Engineer: What is the target?

Analyst: A YruB-family glutaredoxin-like protein from Methanocella.

Engineer: The target sequence is: MKKVKIYSQPTCPDCNNVKAYLDRKGVPYEDINVQEDKKAMEEMVRRYGIRVTPVIIIGDRVMVGFNAPKLNKLLSAED

The starting antibody Fv is: VH: DVQLQESGPSLVKPSQTLSLTCSVTGDSKSVNLWSWIRKFPGNRLEYMGYVASSGRTYYNPSLKSRISITRDTSKNQYYLDLNSVTTEDTATYYCANETDDYWGQGTLVTVSA VL: DIVLTQSPATLSVTPGNSVSLSCRASQSIGNDLHWYQQKSHESPRLLIKYVSTLASGIPSRFSGSGSGTDFTLSINSVETEDFGMYFCQQEYSVPFTFGGGTKLEIK

In silico complex, binder last:
Amino acid sequence: MKKVKIYSQPTCPDCNNVKAYLDRKGVPYEDINVQEDKKAMEEMVRRYGIRVTPVIIIGDRVMVGFNAPKLNKLLSAED
Amino acid sequence: DVQLQESGPSLVKPSQTLSLTCSVTGDSKSVNLWSWIRKFPGNRLEYMGYVASSGRTYYNPSLKSRISITRDTSKNQYYLDLNSVTTEDTATYYCANETDDYWGQGTLVTVSA
Amino acid sequence: DIVLTQSPATLSVTPGNSVSLSCRASQSIGNDLHWYQQKSHESPRLLIKYVSTLASGIPSRFSGSGSGTDFTLSINSVETEDFGMYFCQQEYSVPFTFGGGTKLEIK
């Protein structure tokens, strides 16, 4: 099963929606709070060129923002 | 299948903490979210929050930091704690996984001096 | 929060007639819309999941349609056991909000 990682902020509505979606599906994930972890924020921008959250990493794939159909496809295809 | 049952006080004084227990029986291995929902007088339903099987929680921002939902997997129970209650918290409280159609019977909690 | 507006607030109907209940979302929720029935002194029960999928044990006279922001629950040939409250709920965005409800009552 592919590892899921989310760069997120507590005040980000889409971040909360992604987490709730994964919680409902029982999919484990690592939650990285970039509001409080400055190194993680810098890594997110440096590695992916993205300044907005959520950034969702599924294996080698990157998704930005909340899109349940796309997230479902990425989770299913990697299995 | 899954059965849910709420227990706890029916009367709570303002400023106190409302504490409820949801007891879970049956085969709940496929249930991922353990939610609390309340119904106010006048038939308005409010989704309060959940604790996931992973231990992660979500709380409705309307409840701010007054709410806590916790789980004791060894007892097959999960709990609602709602701090600093007022009369506006008077409602019927349900433990539920509503989208899989599991609901407790509901417990009316009245907040009154 | 996503607001679900149900209309009408009350619907009076003679048994045997058909009715439609509306649920309108304040933003697109795709197909993440569920319908519940609650009769007096009972817990809610799931009627329809994801707009149009009937829950287990629900009679075929119930059906759902819509997408995006506009959703409809239809009851073909209302029976006396159908009177009560009907709520829609969205599961697209936390908190998973409910509509204000439609009361279905005997005319």

Where is the site?

Analyst: It centres on the helix running through Asn16, Asn17, Ala20, Asp23 and Arg24, with adjoining loops and a second helix nearby. Binder residues are marked HC (heavy chain) or LC (light chain) and numbered sequentially along each; unmarked residues are the target's. All structures and binding effects here are predictions, not experimental findings.

Engineer: The starting design is our reference. Is HC N32D + HC L33G + LC E91L likely to gain or lose affinity?

Analyst: Likely to lose a great deal. In the reference's CDR-H1, HC Asn32 hydrogen-bonds to the Arg24 backbone and HC Leu33 rests against Asp23 and Arg24, while LC Glu91 in CDR-L3 forms a salt bridge with Arg24. The variant has no reliable placement, so blame cannot be assigned.

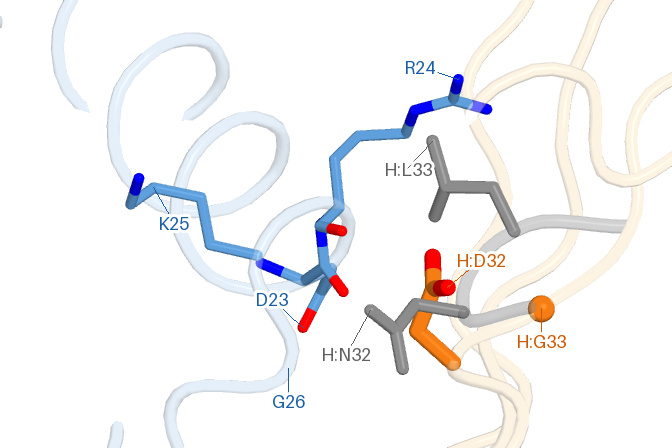
HC N32D + HC L33G near Asp23 and Arg24, with old side chains gray, new ones orange and target residues blue. In every panel, a dashed line is a polar contact in that particular model; the discussion ignores those that don't recur across predictions.

Engineer: Does HC N32Q + LC Y50D + LC V94L disrupt association?

Analyst: Yes, severely, the model predicts. LC Val94 in CDR-L3 lies against Asn16 and Asn17, whereas LC Tyr50 in CDR-L2 has no steady contact. Leucine may fit poorly, but the variant's pose is too uncertain to tell.

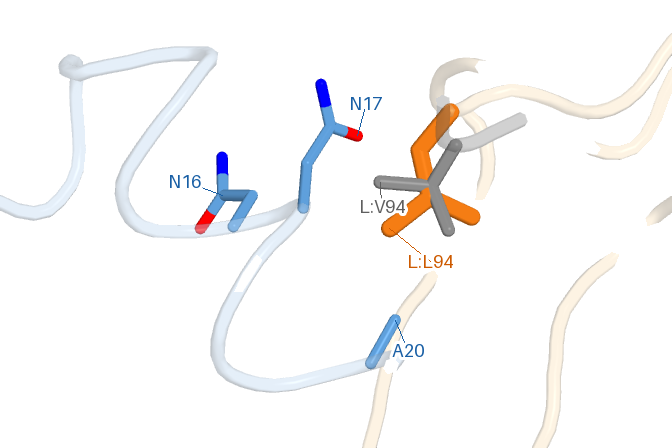
LC V94L near Asn16 and Asn17.

Engineer: What affinity change is expected for HC N32K + HC A52Y?

Analyst: A large decrease, again without a dependable pose. HC Ala52 in CDR-H2 sits against Asp23, where tyrosine may be too bulky, though the lysine could also contribute.

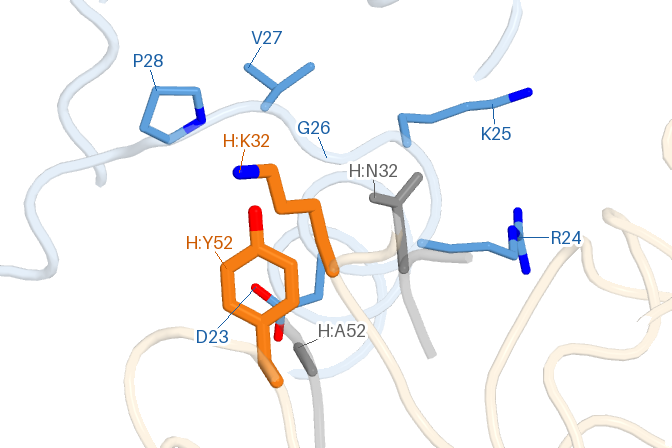
HC N32K + HC A52Y beside the stretch from Asp23 to Pro28.

Engineer: Would HC N32E + LC E91Y gain or lose affinity?

Analyst: Likely neither. HC Glu32 drops the hydrogen bond but touches Arg24 and Gly26. LC Tyr91 stays against Arg24, with a backbone hydrogen bond replacing the salt bridge. That charge pair seems replaceable, and the reference stands.

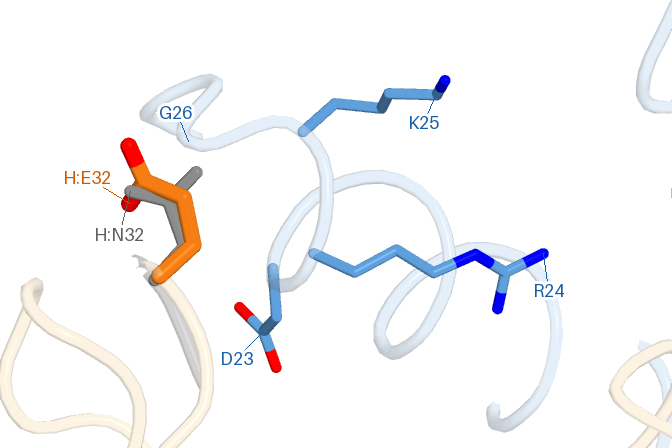
HC N32E near Arg24 and Gly26.

Engineer: Does LC G30Y + LC E91N disrupt association?

Analyst: No, association is predicted to improve, and both mutations enter the reference. In CDR-L1, where glycine made no steady contact, LC Tyr30 reaches Pro69, a good partner for an aromatic ring. LC Asn91 makes a backbone hydrogen bond with Arg24, LC Asp32 takes over the salt bridge, and LC Phe96 meets Ala20. Neither mutation can take sole credit.

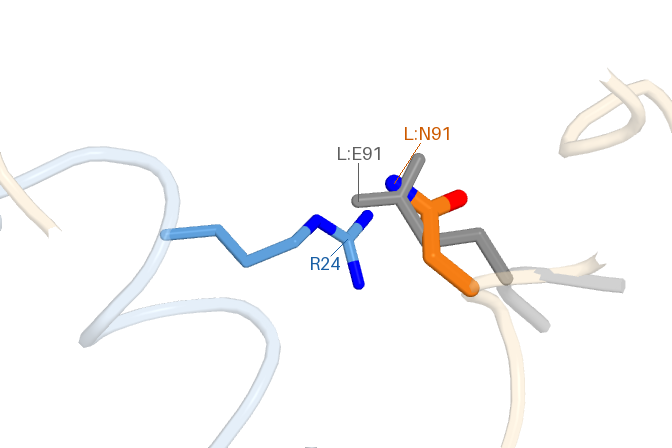
LC E91N beside Arg24.

Engineer: What is expected of HC R56M + LC D32F?

Analyst: Lower predicted affinity. In CDR-H2, methionine still touches Tyr29 but loses arginine's hydrogen bond to it and the Asp23 contact. In CDR-L1, LC Phe32 gives up the Arg24 salt bridge to lie against Tyr21 and Ala68, and the LC Phe96 contact with Ala20 disappears. The new packing apparently cannot cover the losses.

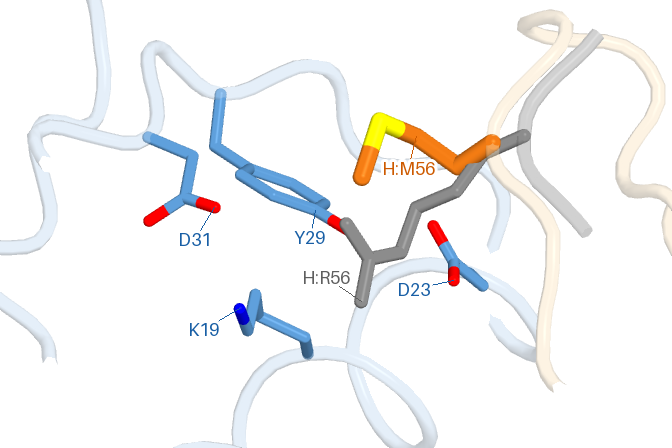
HC R56M near Asp23 and Tyr29.

Engineer: Is HC N32R + LC D32E + LC Y92F likely to gain or lose?

Analyst: Affinity probably holds. HC Arg32 shifts the hydrogen bond to the Lys25 backbone, and LC Glu32 keeps the charge that pairs with Arg24. In CDR-L3, LC Phe92 retains tyrosine's Phe66 contact but leaves Ala68. The reference is unchanged.

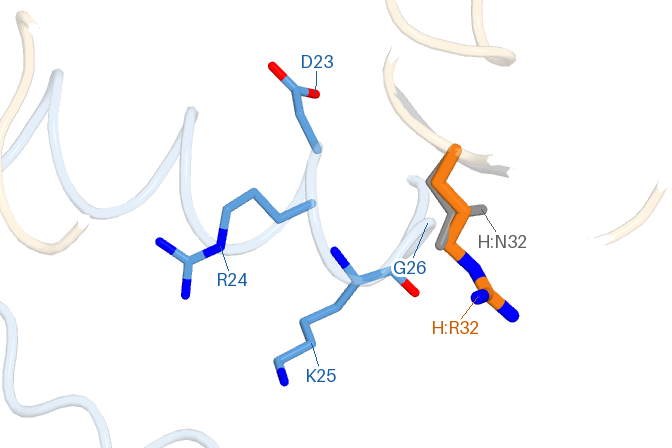
HC N32R near Arg24, Lys25 and Gly26.

Engineer: Does HC N32Y + HC A52S + LC Y92L disturb association?

Analyst: No, it is predicted to be unaffected, so nothing carries forward. HC Tyr32 lies against Lys25 and Gly26 without a hydrogen bond, and the small HC Ser52 still fits beside Asp23. LC Leu92 keeps Phe66, suggesting that contact needs no ring.

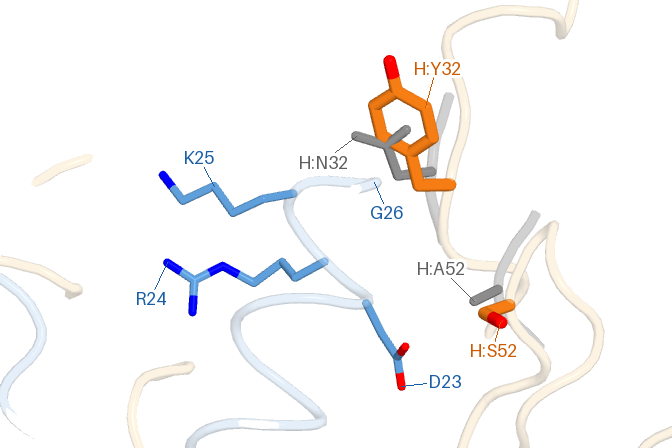
HC N32Y + HC A52S near Asp23, Lys25 and Gly26.

Engineer: What affinity change is expected for HC L33I + HC Y50M + LC Y92I?

Analyst: None to speak of, so the reference stays. HC Ile33 preserves leucine's contacts, and LC Ile92 touches Tyr21 and Phe66. In CDR-H2, HC Met50 loses tyrosine's hydrogen bond to Asp23 but reaches Ala20. New interactions may compensate: HC Arg56 pairs with Asp31, and HC Tyr58 hydrogen-bonds to the Ala20 backbone.

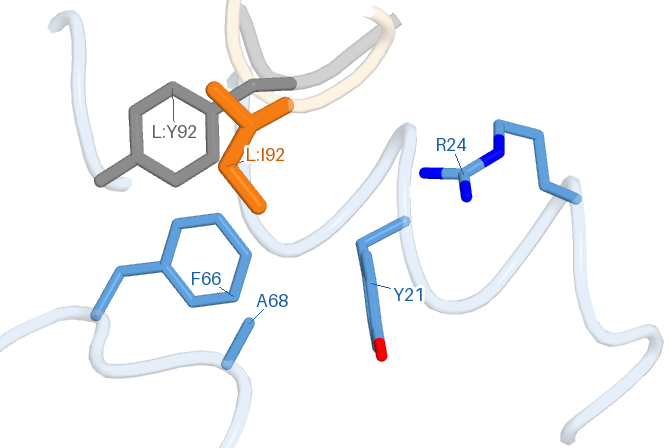
LC Y92I near Tyr21 and Phe66.

Engineer: Would HC Y50A + LC S93Y + LC V94Y gain or lose affinity?

Analyst: Likely to lose heavily. HC Ala50 no longer reaches Asp23. In CDR-L3, LC Tyr93 only grazes Asn17, to which serine hydrogen-bonded, and LC Tyr94 keeps its backbone bond to Asn17 but leaves Asn16. Both chains lose contact with the helix, which plausibly explains the drop.

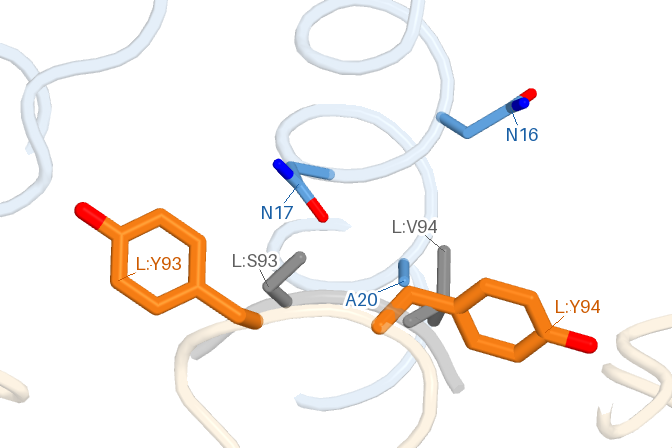
LC S93Y + LC V94Y near Asn16 and Asn17.

Engineer: Does LC D32Y + LC Y92V + LC F96W disrupt association?

Analyst: No, the model favors it, and this becomes the reference. LC Tyr32 gives up the salt bridge, lies against Tyr21 and Ala68, and hydrogen-bonds to Tyr21, which phenylalanine did not. LC Val92 keeps Phe66, while the larger LC Trp96 in CDR-L3 spans Ala20 and Arg24. LC Ser93 loses its Asn17 bond, but broader aromatic packing may outweigh that. The credit belongs to the combination.

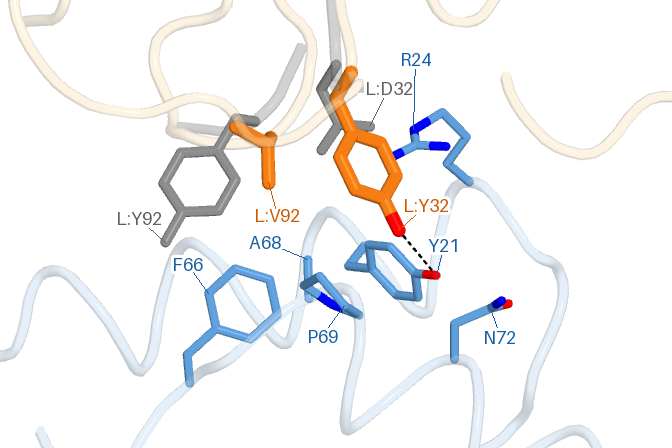
LC D32Y + LC Y92V near Tyr21, Phe66 and Ala68.

Engineer: What is the expected change for HC Y50D + LC S93T?

Analyst: A large fall in predicted affinity. HC Asp50 loses tyrosine's contacts with Ala20 and Asp23, and may be repelled by the latter. HC Arg56 leaves Tyr29 to pair with Asp23. LC Thr93, like serine, only brushes Asn17, so the aspartate is the likelier cause.

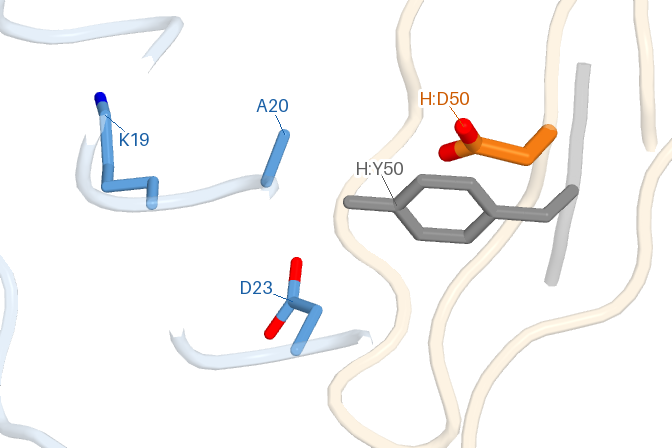
HC Y50D near Ala20 and Asp23.

Engineer: Is LC Y30M + LC Y50S + LC V92L likely to gain or lose?

Analyst: Likely neither, and the reference stays. LC Met30 keeps Pro69 but not Ala68, LC Leu92 keeps Phe66, and LC Ser93 regains its Asn17 bond. LC Tyr50 only skimmed Arg24, so serine probably sacrifices little.

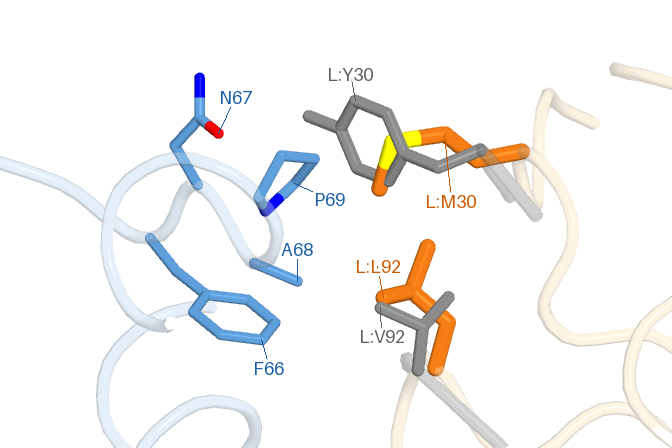
LC Y30M + LC V92L near Phe66, Ala68 and Pro69.

Engineer: Does HC A52L + LC Y30M + LC S93T disrupt association?

Analyst: Yes, sharply, in the prediction. HC Leu52 still touches Asp23, but the pose shifts: HC Asn32 loses its Arg24 bond and Gly26 contact, and HC Tyr50 leaves Ala20. LC Met30, tolerated in the previous trial, keeps Pro69. Crowding by leucine is plausible, although LC Thr93, still hardly reaching Asn17, has now appeared in two large losses.

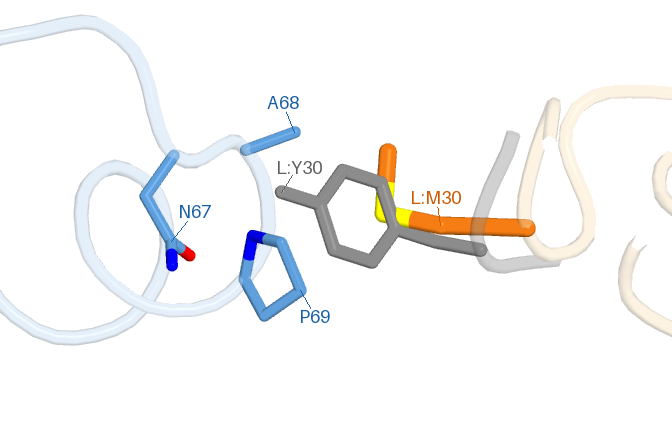
LC Y30M near Ala68 and Pro69.

Engineer: What affinity change is expected for HC L33F + HC Y50T?

Analyst: A large decrease. HC Phe33 keeps Arg24 but loses Asp23, and HC Thr50 makes no steady contact. HC Arg56 leaves Asp23 and Tyr29 for the like-charged Lys19. A new hydrogen bond from HC Ser54 to Asp23 seems too little compensation.

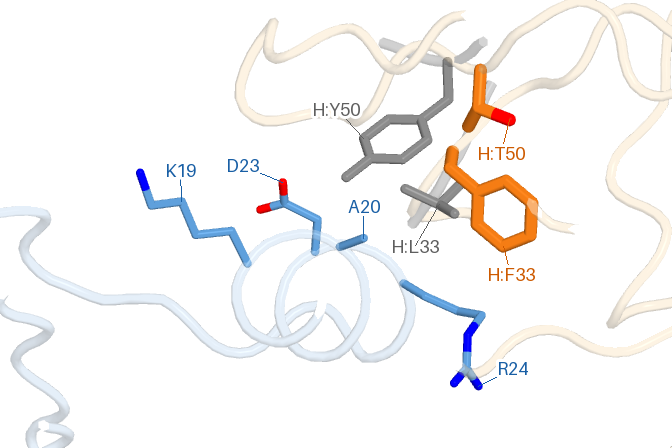
HC L33F + HC Y50T near Ala20, Asp23 and Arg24.

Engineer: Would HC L33A + HC T99I + LC Y30K gain or lose affinity?

Analyst: Likely to lose. HC Ala33 leaves Asp23 and scarcely reaches Arg24, LC Lys30 abandons Ala68 and Pro69, and LC Tyr32 loses Tyr21. In CDR-H3, HC Ile99 meets Arg24 more fully than threonine and HC Glu98 gains a salt bridge to it, but the lost packing apparently matters more.

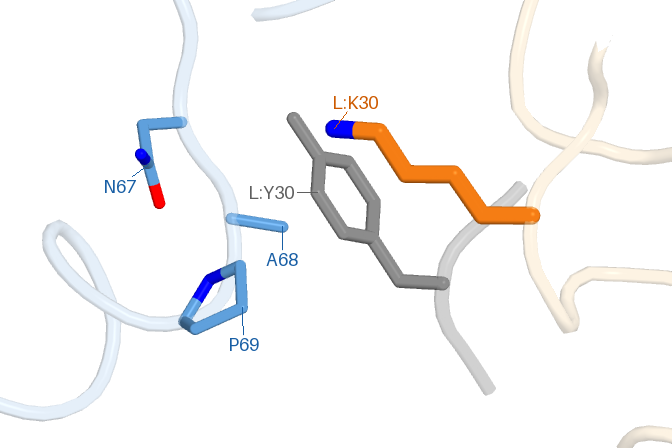
LC Y30K near Ala68 and Pro69.

Engineer: Which design is best overall?

Analyst: The one carrying LC G30Y + LC D32Y + LC E91N + LC Y92V + LC F96W, with the heavy chain unchanged. It is predicted to bind far better than the start, with a confidently modelled interface.

Its sequence is: VH: DVQLQESGPSLVKPSQTLSLTCSVTGDSKSVNLWSWIRKFPGNRLEYMGYVASSGRTYYNPSLKSRISITRDTSKNQYYLDLNSVTTEDTATYYCANETDDYWGQGTLVTVSA VL: DIVLTQSPATLSVTPGNSVSLSCRASQSIYNYLHWYQQKSHESPRLLIKYVSTLASGIPSRFSGSGSGTDFTLSINSVETEDFGMYFCQQNVSVPWTFGGGTKLEIK

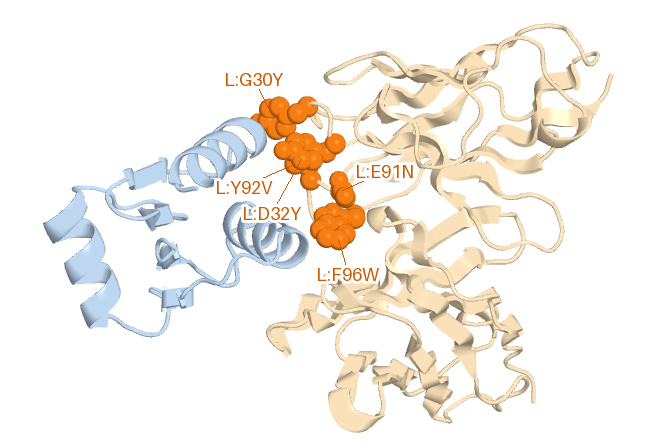
The final complex, with the target pale blue, the binder pale orange and side chains that differ from the start as orange spheres.

Engineer: So what does this target want?

Analyst: The predictions favor broad packing and hydrogen bonds over salt bridges to Arg24. Around Asp23, they favor leucine or isoleucine at HC 33, tyrosine or perhaps methionine at HC 50, a small residue at HC 52, and HC Arg56 reaching Tyr29. HC 32 accepts several side chains.

On the light chain, they favor tyrosine or methionine at LC 30 against Pro69, LC Tyr32 bonding to Tyr21, and a hydrophobic residue at LC 92 against Phe66. LC Asn91 and LC Trp96 meet Arg24, and LC Val94 holds Asn16 and Asn17.

They disfavor short side chains at HC 33 or HC 50, bulk at HC 52, lysine at LC 30, and replacing LC Ser93 or LC Val94. Each warning comes from combined mutations, so each remains an inference.